# Side-chain replacements in a minibinder against mycobacterial phosphofructokinase

The target is phosphofructokinase from Mycobacterium.

Target sequence: MFLLKASVRELRECVGSELLTEPEQLAAAHELIDRGRAEVVVVSLGSQGALLATRHASHRFSSIPMTAVSGVGAGDAMVAAITVGLSRGWSLIKSVRLGNAAGAAMLLTPGTAACNRDDVERFFELAAEPTEVGQDQYVWHPIVNPEASP

Starting binder sequence: HHRLRREDREELREALDEFEDAAKFSRERRREVIERYRREGDPEAARELAREYRRGARRLRRDHPELLRYFRENIVSL

All structures and binding outcomes here are computed predictions, not laboratory measurements.

## Helix 1, helix 4 and the strand

The binder with serine in place of Glu20 and glutamine in place of Leu67 is a weaker predicted hit than the starting baseline. Ser20 loses the salt bridge to target Arg117, and Gln67 only grazes target Thr83 and Val84, where leucine packs. Either loss could account for the decline.

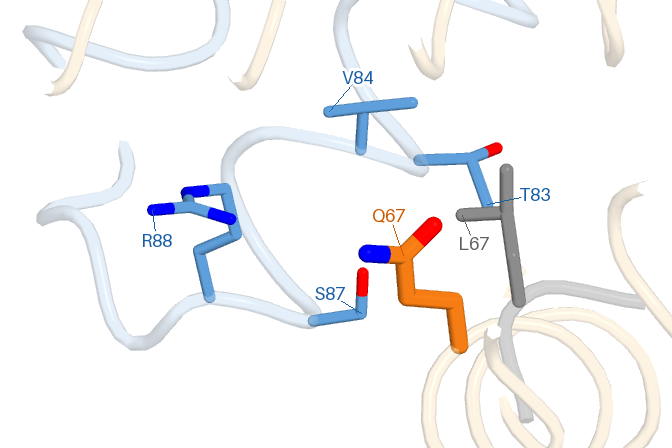
Glutamine (orange) in place of binder Leu67 (gray), with target Thr83, Val84, Ser87 and Arg88 (blue). Dashes in these pictures mark polar contacts in a single prediction; the description keeps to bonds found in a majority of the models.

Asparagine in place of Asp17, with leucine in place of Ile75, renders the binder far less potent in the prediction. In the baseline, Asp17 pairs with target Arg117 and Ile75 rests on target Leu3 and Thr83. The mutant cannot be placed reliably, so its contacts offer no explanation.

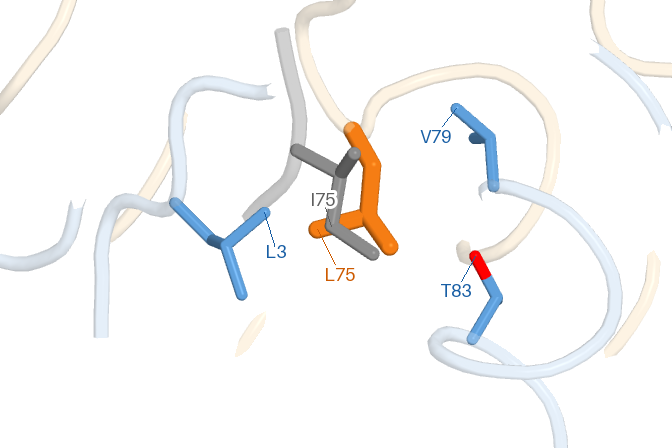
Leucine in place of binder Ile75, with target Leu3, Val79 and Thr83.

Introducing leucine in place of Glu20 and valine in place of Leu67 is predicted to raise binding, and this mutant becomes the baseline. Leu20 trades the salt bridge to target Arg117 for packing against target Asp76 and Ala77, while Val67 still meets target Val84. Nonpolar side chains seem to suit this pair of positions better than serine and glutamine.

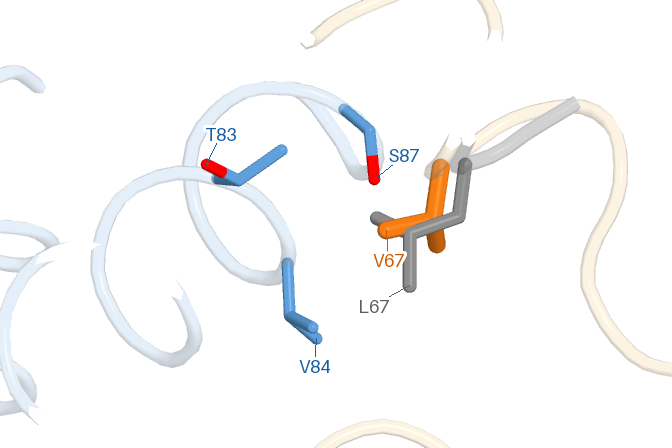
Valine in place of binder Leu67, with target Thr83, Val84 and Ser87.

Were the binder to take on phenylalanine in place of Arg9 and serine in place of Arg27, the expected result would be weaker binding. Phe9 lies against target Val120 and Glu121 but cannot keep arginine's salt bridge to the latter, a plausible cost. Position 27 only brushes target Asp76 with either side chain.

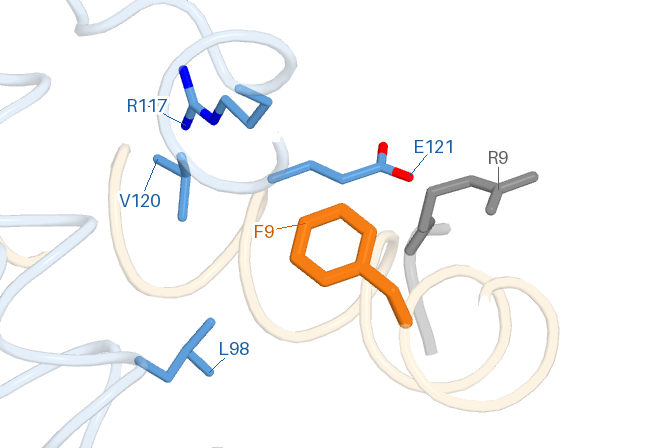
Phenylalanine in place of binder Arg9, with target Leu98, Arg117, Val120 and Glu121.

In the model, leucine in place of Ala22 with glutamate in place of Pro43 appears to boost binding, and both are kept. Leu22 reaches target Ala80, whereas alanine has no stable contact in the baseline. Position 43 stays off the target, so added nonpolar packing is the likelier cause, although neither replacement is tested alone.

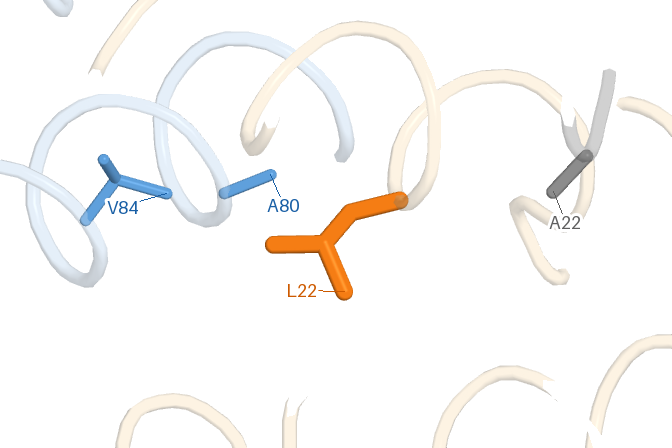
Leucine in place of binder Ala22, with target Ala80 and Val84 and the old binder overlaid on the new pose.

For leucine in place of Ala23 and valine in place of Ile75, predicted binding deteriorates sharply relative to the baseline. Leu23 gains packing against target Asp76 and Ala77, but the shorter Val75 scarcely reaches target Leu3 and Thr83, on which isoleucine sits. Looser strand packing may outweigh the new helix contact.

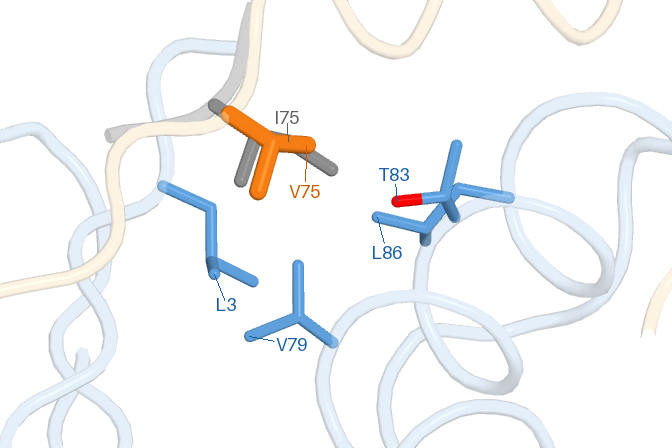
Valine in place of binder Ile75, with target Leu3, Val79, Thr83 and Leu86.

## Helix 1 and helix 2

The binder with leucine in place of Ala23, alanine in place of Phe25 and asparagine in place of Ser26 is a stronger predicted hit and becomes the baseline. Leu23 again covers target Asp76 and Ala77, Asn26 touches that aspartate more lightly than serine does, and position 25 has no lasting contact either way. Leu23 is thus compatible with a gain, which casts suspicion on Val75 in the previous mutant.

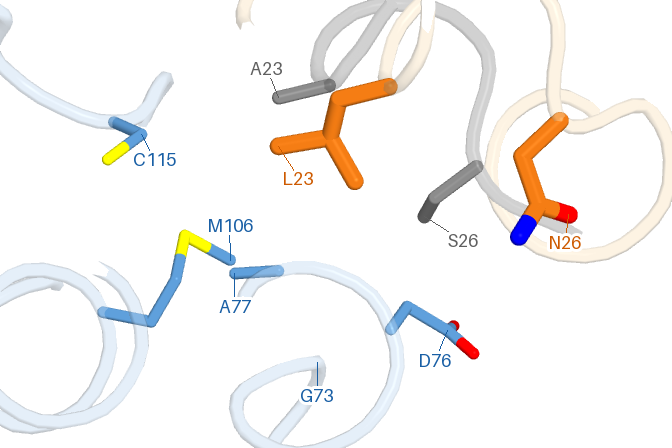
Leucine and asparagine in place of binder Ala23 and Ser26, with target Gly73, Asp76, Ala77, Met106 and Cys115.

Isoleucine in place of Leu23, with asparagine in place of Tyr37, renders the modelled binder far less potent. Ile23 keeps target Ala77 but exchanges target Asp76 for Ala114, and Asn37 loses the tyrosine's packing against target Thr112. Both the missing ring and a β-branched side chain, generally less comfortable in a helix, may contribute.

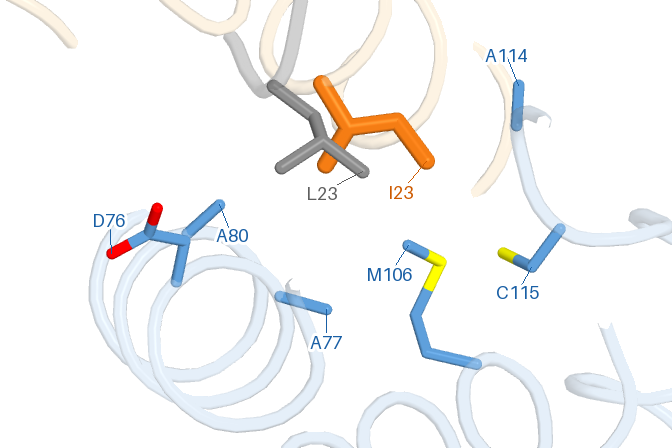
Isoleucine in place of binder Leu23, with target residues including Asp76, Ala77 and Ala114.

Introducing histidine in place of Arg13 and valine in place of Leu23 is expected to lower binding. His13 relieves a like-charge approach to target Arg117, but holds target Glu121 by a hydrogen bond instead of a salt bridge. Val23 leaves target Asp76 and Ala77 and only skims target Met106, suggesting that it is too short for this site.

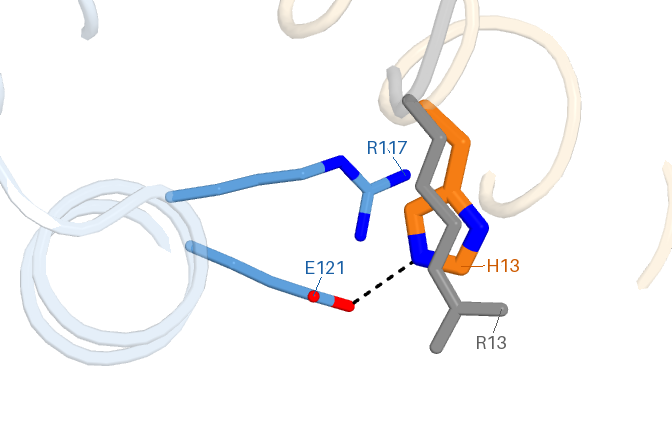
Histidine in place of binder Arg13, with target Arg117 and Glu121.

Were the binder to take on asparagine in place of Leu12 and arginine in place of Tyr37, the result would be a large predicted loss of binding. Leu12 packs against target Glu121 and Phe124, whereas Asn12 meets target Trp90 and hydrogen-bonds to target Arg88. Binder Arg37 loses target Thr112. Removing the tyrosine again accompanies a steep decline, though its share is not isolated.

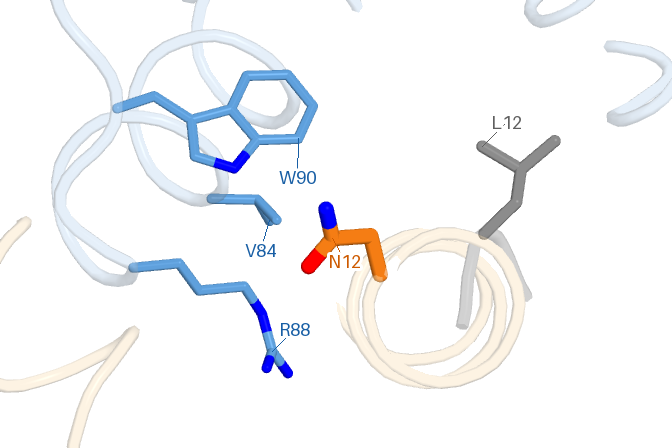
Asparagine in place of binder Leu12, with target Val84, Arg88 and Trp90 and the old binder overlaid on the new pose.

## The target surfaces around Val79 and Trp90

By prediction, isoleucine in place of Val33 with tyrosine in place of Phe71 appears roughly neutral, and the baseline stands. Ile33 drops valine's contact with target Thr112 at little apparent cost. Tyr71 lies on target Val79 and Thr83 as phenylalanine does, so the added hydroxyl seems tolerated.

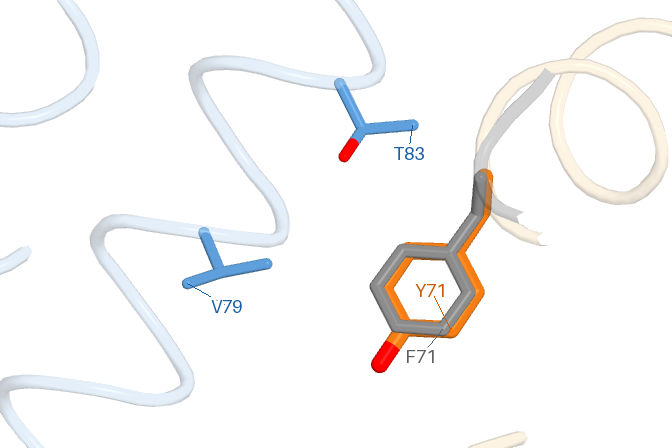
Tyrosine in place of binder Phe71, with target Val79 and Thr83.

With glutamine in place of Leu12 and isoleucine in place of Val76, computed binding deteriorates. Ile76 preserves the backbone hydrogen bonds to target Leu3 and Lys5 and adds contact with target Leu4. Gln12, however, moves from target Glu121 and Phe124 to Trp90 and Leu98. The pose shifts, and binder Glu11 and Glu14 lose their polar links to target Trp90 and Arg88, which points tentatively to position 12.

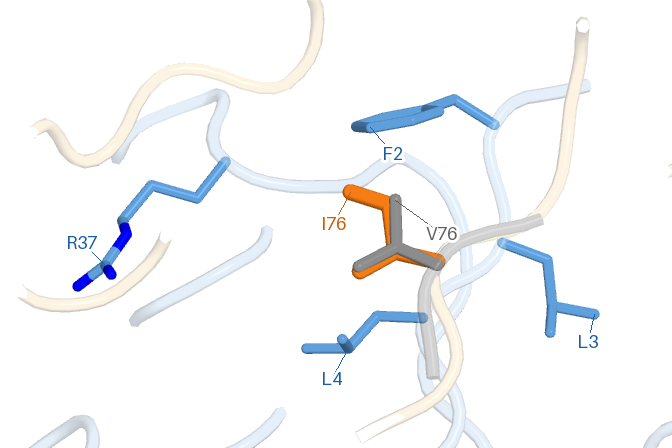
Isoleucine in place of binder Val76, with target Phe2, Leu3, Leu4 and Arg37.

The binder with leucine in place of Asn26 and tyrosine in place of Arg29 is a stronger modelled hit and becomes the baseline. Where asparagine only grazes target Asp76, Leu26 packs against target Asp76, Val79 and Ala80. Tyr29 gives up arginine's glancing contacts, while binder Arg9 gains salt bridges to target Glu121 and Glu125. A longer nonpolar face on helix 1 plausibly contributes.

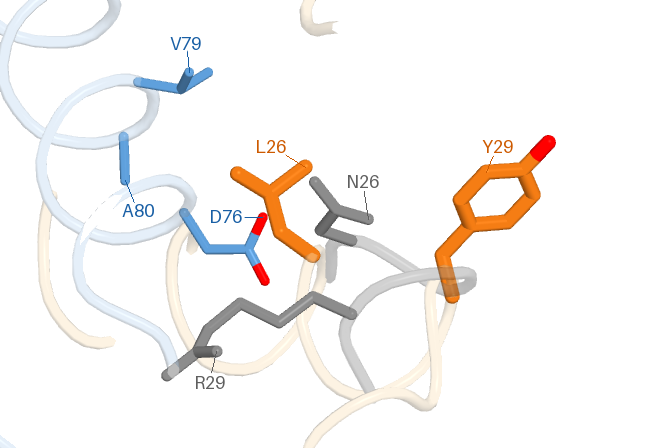
Leucine and tyrosine in place of binder Asn26 and Arg29, with target Asp76, Val79 and Ala80 and the old binder overlaid on the new pose.

Arginine in place of Val33, with tryptophan in place of Phe71, renders the binder far less potent in the model. Val33 now rests on target Val72, a contact that arginine loses. Trp71 keeps target Thr83 but not Val79, which binder Ser77 also releases. The indole may be too bulky for a site that accepts phenylalanine and tyrosine.

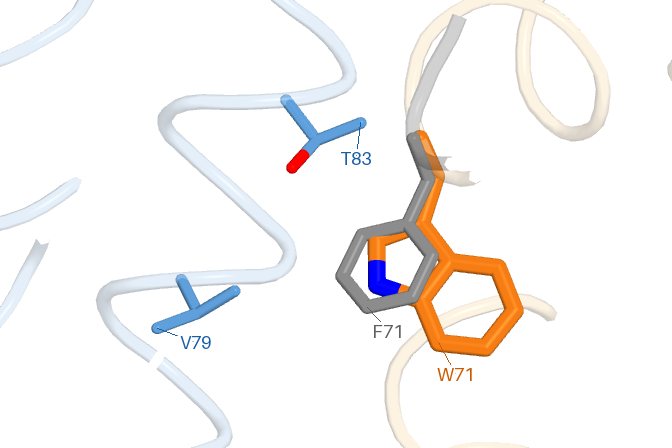
Tryptophan in place of binder Phe71, with target Val79 and Thr83.

Introducing phenylalanine in place of Leu23 and tyrosine in place of Phe71 is predicted to leave binding about the same, and neither is kept. Phe23 retains target Asp76 and Ala77 and extends to target Met106 and Cys115, while Tyr71 holds target Val79 and Thr83. The wider contact brings no clear gain, perhaps because binder Arg27 loses target Met106 and binder Arg9 its salt bridge to target Glu121.

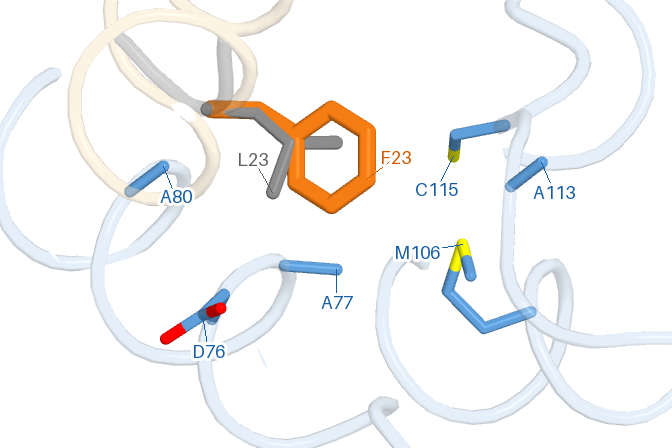
Phenylalanine in place of binder Leu23, with target residues including Asp76, Ala77, Met106 and Cys115.

For glutamate in place of Leu12 and leucine in place of Tyr70, predicted binding deteriorates greatly. Glu12 keeps target Phe124 and pairs with target Lys94, but brings its negative charge near target Glu125, and binder Arg9 loses its salt bridges. Leu70 retains target Leu86 and Ser87 and adds Thr83, making position 12 the likelier cause.

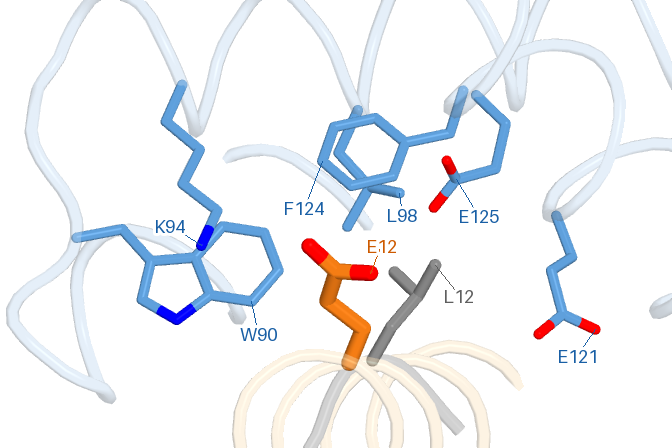
Glutamate in place of binder Leu12, with target Trp90, Lys94, Leu98, Glu121, Phe124 and Glu125.

## The whole interface

The best design is the baseline established with Leu26 and Tyr29. It also carries Leu20, Leu22, Leu23, Ala25, Glu43 and Val67. Its interface is modelled with confidence, and it is predicted to bind far better than the starting binder.

Final binder sequence: HHRLRREDREELREALDEFLDLLKALREYRREVIERYRREGDEEAARELAREYRRGARRLRRDHPEVLRYFRENIVSL

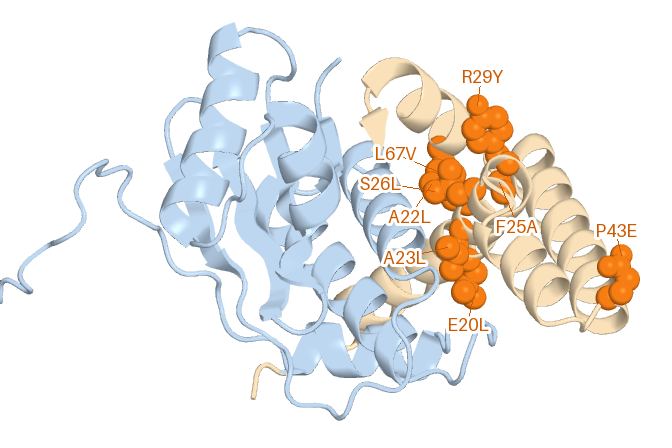
The final complex, with the target in pale blue, the binder in pale orange and side chains that differ from the start as orange spheres.

The predictions favor a continuous nonpolar face on helix 1, with binder Phe19, Leu22, Leu23 and Leu26 covering the alanine-rich target helix from Asp76 to Thr83. Position 23 accepts leucine or phenylalanine, and leucine suits position 20, which finally rests on target Arg117. Binder Leu12, against target Glu121 and Phe124, fares better than every polar alternative tried. Complementary charges flank this face: binder Arg9 and Arg13 pair with the acidic patch around target Glu121, binder Asp17 with target Arg117, and binder Glu11, Glu14 and Glu18 with target Arg88.

Elsewhere, the predictions favor binder Tyr37 against target Thr112, phenylalanine or tyrosine at 71 against target Val79 and Thr83, and isoleucine at 75 in a strand that hydrogen-bonds to the backbone of target Leu3 and Lys5. Because replacements are always combined, single-position preferences remain inferences. On that basis, the binder side chains to avoid are polar ones at 12, β-branched ones at 23, tryptophan at 71, and replacements that give up Tyr37, Ile75 or the salt bridges at 9, 13 and 17.